Engineer: The target is the CXXC motif containing zinc binding protein from Amniota: MGKIALQLKATLENVTNLRPVGEDFRWYLKMKCGNCGEISEKWQYIRLMDSVALKGGRGSASMVQKCKLCARENSIDILSSTIKAYNAEDNEKFKTIVEFECRGLEPVDFQPQDWTDYDEKAQESVGIFEVTHQFVKC

The starting design is an 86-residue minibinder: GIEIKDSKYYKKDNGNAIAKLRFSLDGVSRVAILNRSKRGSLLLSFKRDKDDDDEDDSEESLQFAMSVFEDDEELIVSALKEILNQ

The two are predicted to dock like this:
Amino acid sequence: MGKIALQLKATLENVTNLRPVGEDFRWYLKMKCGNCGEISEKWQYIRLMDSVALKGGRGSASMVQKCKLCARENSIDILSSTIKAYNAEDNEKFKTIVEFECRGLEPVDFQPQDWTDYDEKAQESVGIFEVTHQFVKC
Amino acid sequence: GIEIKDSKYYKKDNGNAIAKLRFSLDGVSRVAILNRSKRGSLLLSFKRDKDDDDEDDSEESLQFAMSVFEDDEELIVSALKEILNQ
């Protein structure tokens, strides 16, 4: 069990304070089981609005999932207080934009489609490009 | 408080609905950019500077974007107030 940070790196043109809005925002991730190493085949998402009670009165999590291989019941929770905007001063640098409390579900990949908004045909002077990420144990 | 001065809505070629909101807070005017992905997620950012090229819109895209953001007005205003009061 522990905290994992998702760090974003992006190139911003003429925009700042990029952030998700709403408890229905979908964080698309691939997960690894911390017990056996099984990695999910498909993208999954978690949202602040989803809350699942943990067994044994240990609070709640954004997702609870039984591993297909080893049958361990794992969970992951979005730490809402850690959600941060990506600002102009962060441009082209990694910045933590959210942290997860992980109890056997470890995020290993992030799908940034909702974070990239550039249309080459429109030739716009504003945009969000070159989005990359990393996970850091914290 | 916050006063919305103008709003424009349009759809980009990738299917996302975009709103550009000109607003004022305590005499300071800014432009917020809202991006509703076709998968339902909402992102908010702000324009850094006034640019003459932010007048790009079309009537068809505007009508579609207005319908997509119609039910989100309270959420958008609340998010703007929260962010601008930091």

How does it sit on the target?

Analyst: Every structure and every judgement about binding here is computed rather than measured. The binder's fourth strand lies along a target loop, with binder L42, L44, F46 and the nearby loop residue R48 making backbone hydrogen bonds to target V21, R19, T16 and N14, respectively. Binder L43 nestles among target L18, P20, F25 and W115, while binder S37, R39 and S41 converge on the target's acidic D114.

Engineer: What does S45W do in the fourth strand?

Analyst: It is predicted to be harmless, with no real gain. Serine touches target L18, and tryptophan also reaches V15 and I128. Binder F46 loses contact with target N17, however, which may offset the added hydrophobic packing.

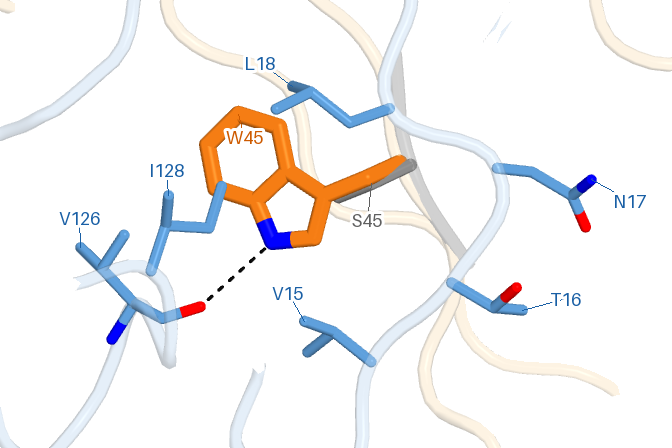
S45W is shown with the old side chain in gray, the new one in orange, and target residues including V15, L18 and I128 in blue. Dashes in these pictures mark polar contacts in a single prediction; the text follows the consensus of the predictions, so the two can differ.

Engineer: And L44D in that strand, with I83D in the helix?

Analyst: This mutant is far less likely to bind, by the model. Binder L44 and I83 originally rest against target V21 and R19, and with two aspartates no reliable pose emerges. Replacing hydrophobic packing with charge probably hurts, though the two effects can't be separated.

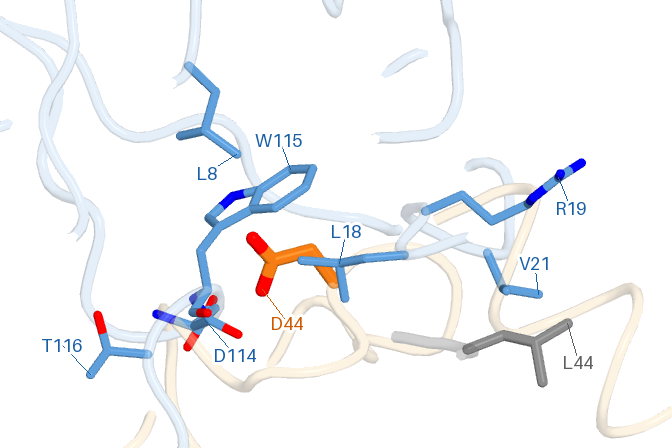
L44D is overlaid on the earlier pose beside target L18, R19 and V21.

Engineer: How does S45Q fare?

Analyst: It underperforms in silico. Serine's contact with target L18 gives way to an uncertain placement of the whole binder. Since tryptophan fits, size is an unlikely cause; a longer polar group may suit this hydrophobic patch poorly.

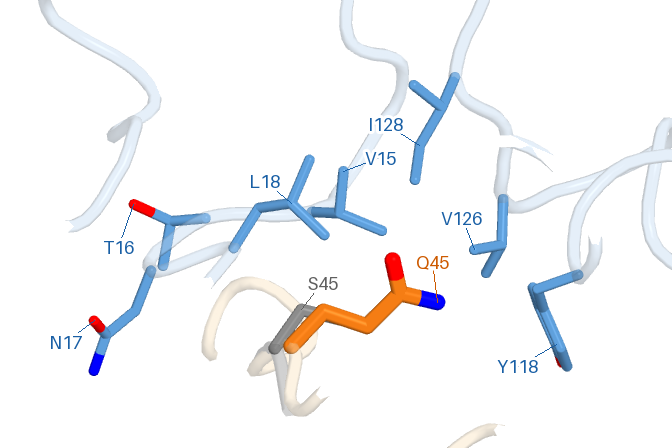
S45Q appears with target V15, L18 and I128.

Engineer: What about S37R, in the third strand?

Analyst: That change is predicted to be harmful. Serine hydrogen-bonds to target D114, and although arginine could in principle pair with the acid, the mutant has no dependable pose. It may crowd a site that binder R39 already occupies.

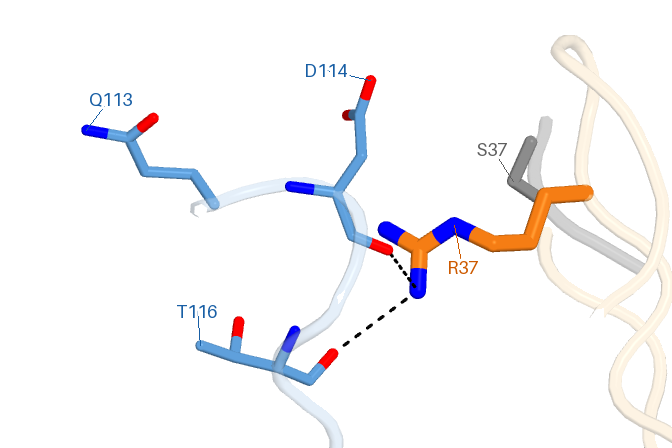
S37R is drawn near target Q113, D114 and T116.

Engineer: Suppose the fourth strand takes both S41D and L44D.

Analyst: The mutant underperforms badly in silico and can't be placed with confidence. Binder S41 normally hydrogen-bonds to target D114 and the R26 backbone, so aspartate could bring charge repulsion. L44D also removes the leucine lying against target V21, and either change could be responsible.

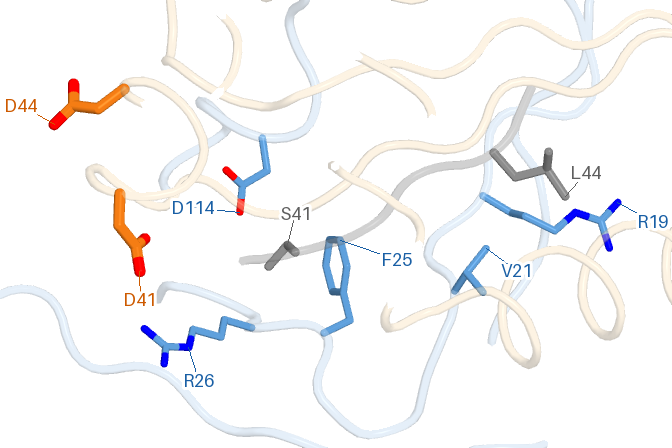
L44D and S41D are laid onto the earlier pose near target V21, R26 and D114.

Engineer: What happens with L44Q alone?

Analyst: Binding is less likely, by the model. The pose shifts, and glutamine only grazes the target around V15 and L18, without leucine's backbone bond to R19 or packing on V21. Binder S41 replaces L42 as the backbone partner of target V21, suggesting that leucine at 44 helps keep the strand in register.

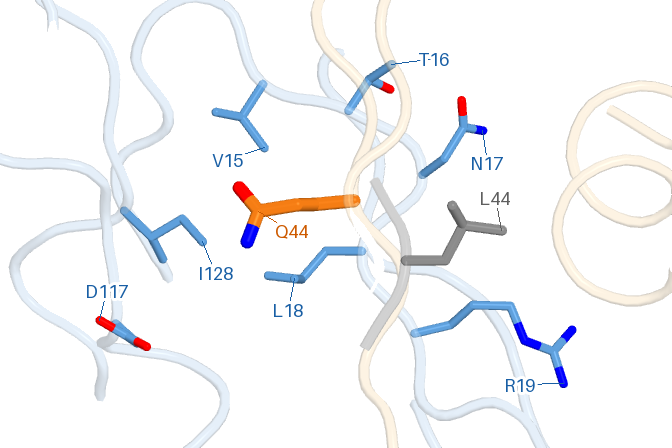
L44Q is shown among target V15, L18, R19 and D117.

Engineer: And L42E in the fourth strand, with Q86D at the binder's end?

Analyst: Together they are predicted to be very harmful, leaving no trustworthy pose. Binder L42 both bonds to and packs against target V21, whereas binder Q86 merely brushes target R19. That makes the charge at 42 the likelier cause, though it isn't isolated.

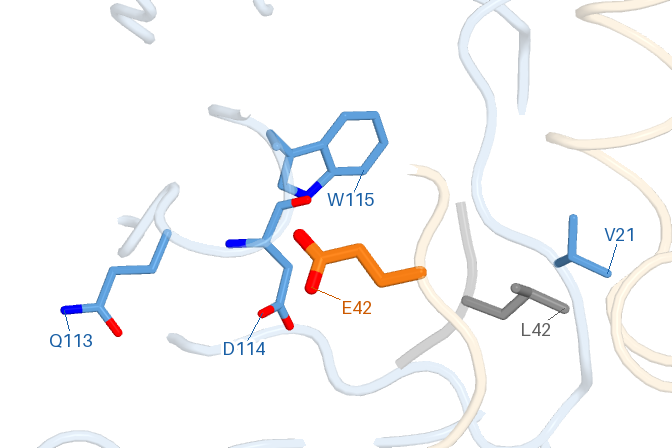
L42E is superimposed on the earlier pose with target V21, D114 and W115.

Engineer: How about N14Y in a binder loop, plus L44K?

Analyst: This pair underperforms the current lead, still the starting design, in silico. Binder position 14 goes from skimming target D117 to packing on E120. The lysine trades leucine's target partners, R19 and V21, for V15, L18 and a salt bridge to D117. The strand slips much as with L44Q, and the new contacts apparently don't compensate.

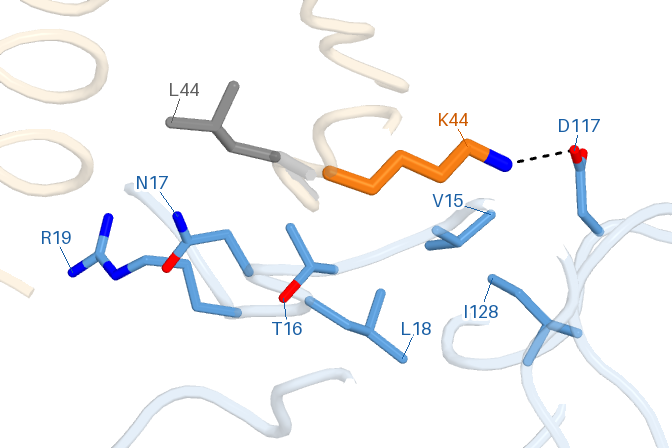
L44K appears alongside target V15, L18 and D117.

Engineer: What does S45K give?

Analyst: A design much less likely to bind, by the model. Where serine sits against target L18, lysine yields no settled pose. Together with the glutamine result, this suggests that the patch disfavors long polar side chains, especially a charged one.

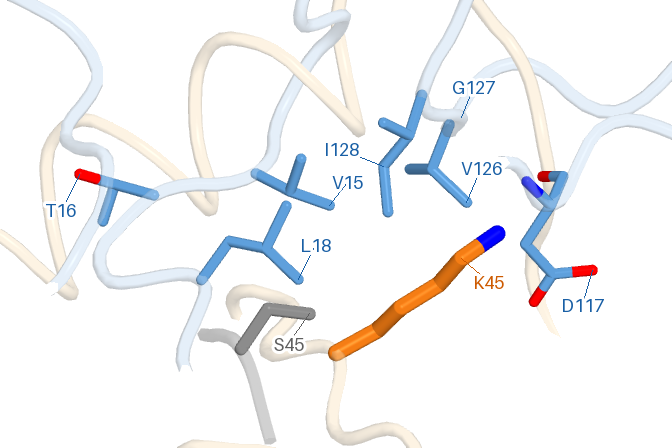
S45K is placed on the earlier pose near target V15, L18 and I128.

Engineer: And S45L combined with the loop change D13N?

Analyst: That mutant is about level with the current lead in silico. D13N removes a charge near target D119 but also loses a backbone hydrogen bond to it. The strand shifts, so position 45 leaves target L18 to bond with T16 and pack on N17. A shifted register evidently isn't always costly, but neither change is kept.

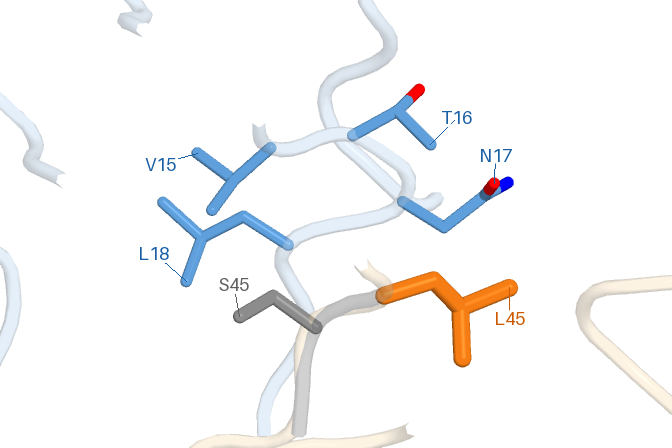
S45L is drawn with target V15, T16, N17 and L18.

Engineer: Further along the strand, what about F46N?

Analyst: It is predicted to be harmful. Phenylalanine packs on target N17 and pairs with the T16 backbone, while the mutant's placement is unclear. Asparagine has the same backbone groups, so the ring may help hold the strand in position.

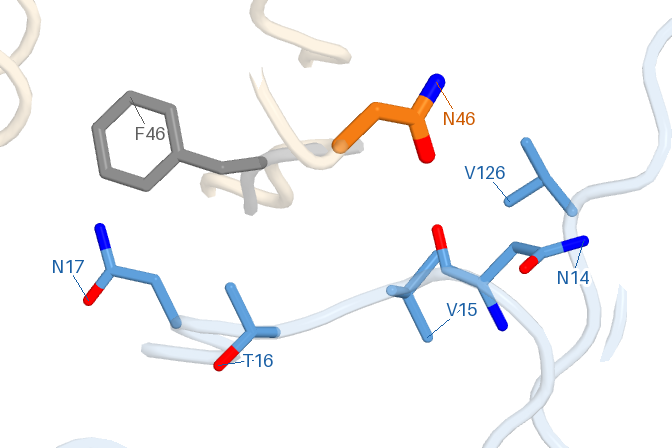
F46N is shown beside target V15, T16 and N17.

Engineer: What if S45L comes with L43F?

Analyst: The combination underperforms in silico. In a shifted pose, phenylalanine keeps target L18, F25 and W115 but exchanges P20 for D114, and binder L45 adds target V15. Binder K47 gains a salt bridge to target E124, while binder L44 loses target V21. The ring may fit less well than leucine, though L43F never appears alone.

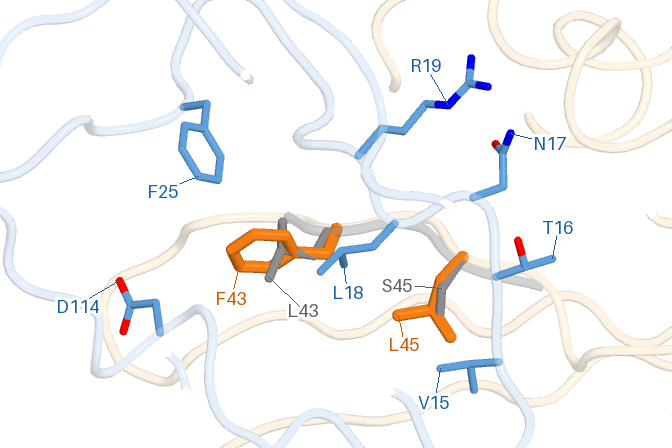
L43F and S45L appear with target V15, L18, F25 and D114.

Engineer: How does R39P do, in the loop before the fourth strand?

Analyst: By the model, it makes binding far less likely. Arginine lies against target Y28, hydrogen-bonds to Q111 and forms a salt bridge with D114. Proline can make neither polar interaction and may distort the loop, which could explain why no convincing pose remains.

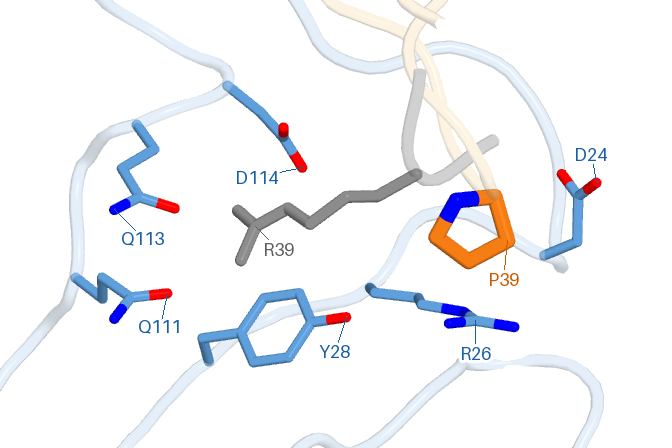
R39P is overlaid on the earlier pose by target Y28, Q111 and D114.

Engineer: And N35S, in the third strand?

Analyst: It underperforms in silico, with an unresolved pose. Binder N35 has no consistent target contact in the current lead, so the contacts don't explain this result.

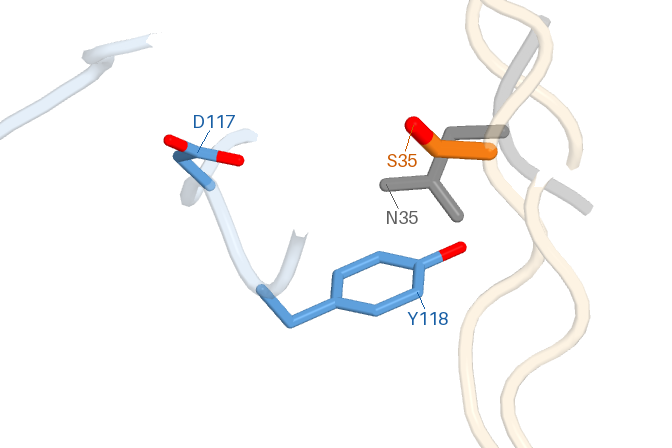
N35S is drawn with target D117 and Y118.

Engineer: What about R48Y, in the loop after the fourth strand?

Analyst: It outperforms the starting design by a wide margin in silico and becomes the current lead. Tyrosine keeps the backbone bond to target N14 and the packing on V15, T16 and A88, where a ring may fit better than a flexible, charged chain. Elsewhere, binder S37 gains packing on target D114 and binder E73 a salt bridge to target R19, while binder L75, A79 and I83 lose their packing. The benefit may therefore extend beyond position 48.

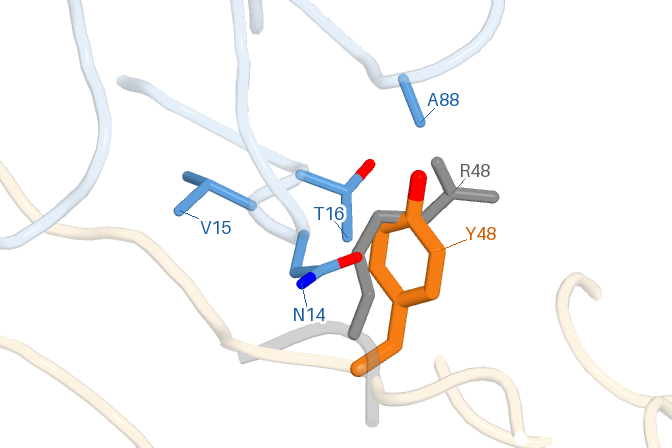
R48Y is shown against target N14, V15, T16 and A88.

Engineer: With Y48 in place, what do S41N in the strand and M66Q in the helix do?

Analyst: They are predicted to be helpful, and both join the current lead. Asparagine retains serine's contacts with target F25 and D114, adding packing on R26 and a hydrogen bond to its backbone. Binder positions 66 and 46 let go of target N17 as binder A65 takes it up, and binder L62 meets target N87. The amide bridging two target residues is a plausible benefit, but neither change can be credited alone.

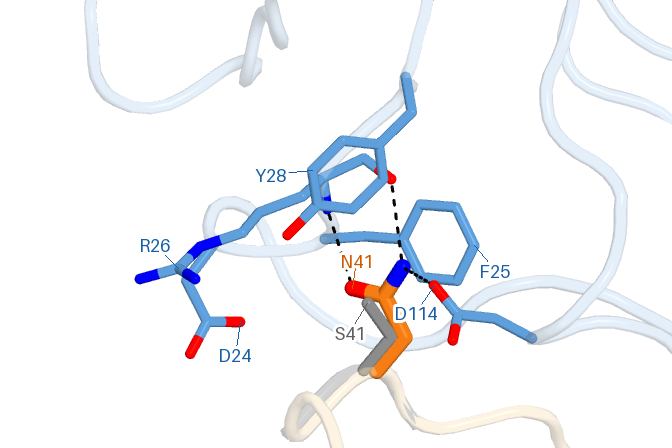
S41N appears among target F25, R26 and D114.

Engineer: How about A65Y and F69Y, both in the helix?

Analyst: Binding is about as likely as before, by the model, so the current lead stands. Position 65 moves from target N17 to T16, and position 69 stays on target R19. The extra bulk seems to be accommodated without adding much.

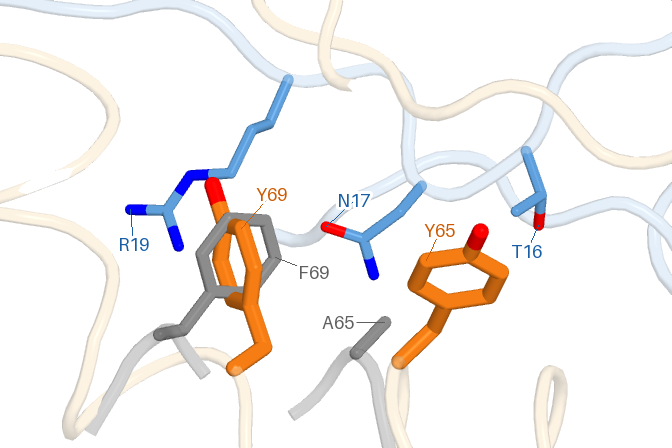
A65Y and F69Y are drawn near target T16, N17 and R19.

Engineer: And K47R in the strand, with F69D?

Analyst: These are predicted to be harmless, but aren't carried forward. Either basic residue at 47 only skims target N14, V15 and E124. Aspartate gives up the ring's contact with target R19, which binder L43 now touches, so that ring looks dispensable.

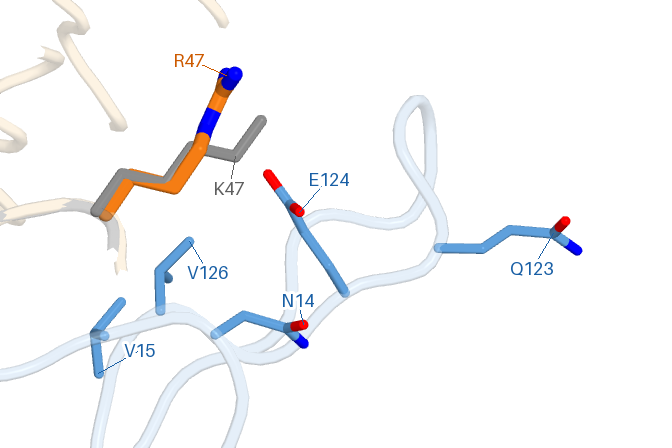
K47R is shown with target N14, V15 and E124.

Engineer: What does N41K do?

Analyst: It heavily underperforms the current lead in silico. Lysine forms a salt bridge with target D114 and reaches Y28, but loses asparagine's hydrogen bonds to D114 and the R26 backbone. Among other rearrangements, binder K20 loses its salt bridge to target D119. A short, neutral hydrogen bonder seems to suit this site better than a complementary charge.

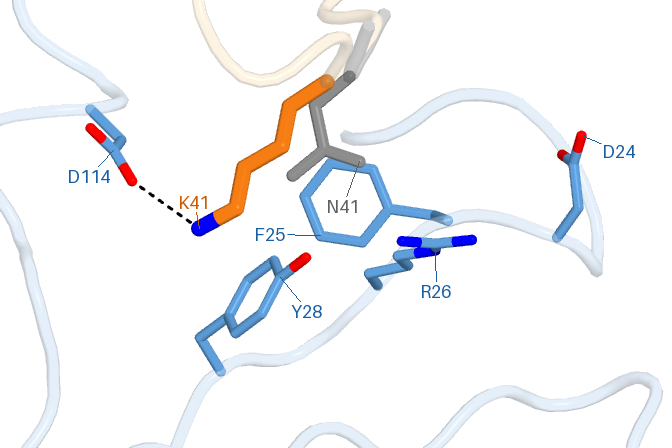
N41K appears beside target F25, R26, Y28 and D114.

Engineer: Which design comes out best overall?

Analyst: The one carrying R48Y, S41N and M66Q, which by the model is far more likely to bind than the start and has a confidently predicted interface: GIEIKDSKYYKKDNGNAIAKLRFSLDGVSRVAILNRSKRGNLLLSFKYDKDDDDEDDSEESLQFAQSVFEDDEELIVSALKEILNQ

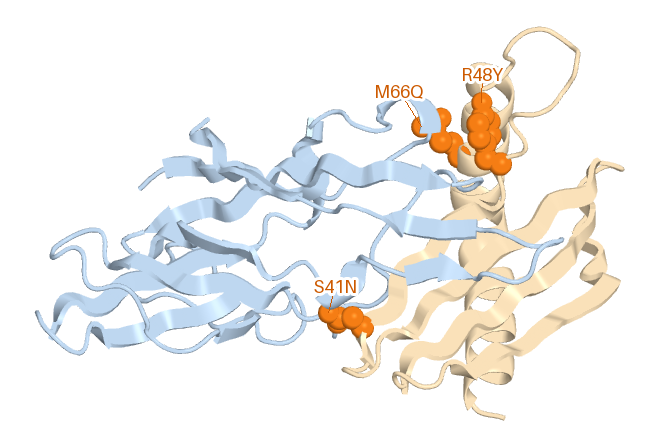
The whole final complex shows the target in pale blue and the binder in pale orange, with the side chains from S41N, R48Y and M66Q as orange spheres.

Engineer: So what does this target want from a binder?

Analyst: The predictions favor a strand that pairs with the target backbone from N14 to V21, supported by hydrophobic binder residues: leucines at 42, 43 and 44, and phenylalanine at 46. At one end they prefer tyrosine to arginine at 48, against target V15, T16 and A88. At the other they favor a polar cluster around target D114, made of a small serine at binder position 37, arginine at 39 and a short, neutral hydrogen bonder such as asparagine at 41.

Binder position 45 accepts serine or a hydrophobic residue, helix positions 65 and 69 look permissive, and N35 is worth keeping, hydrogen-bonding to target D117 in the final design. The predictions argue against polar or charged replacements for the strand's hydrophobic residues, long polar side chains at 45, charge at 37 or 41, and proline at 39.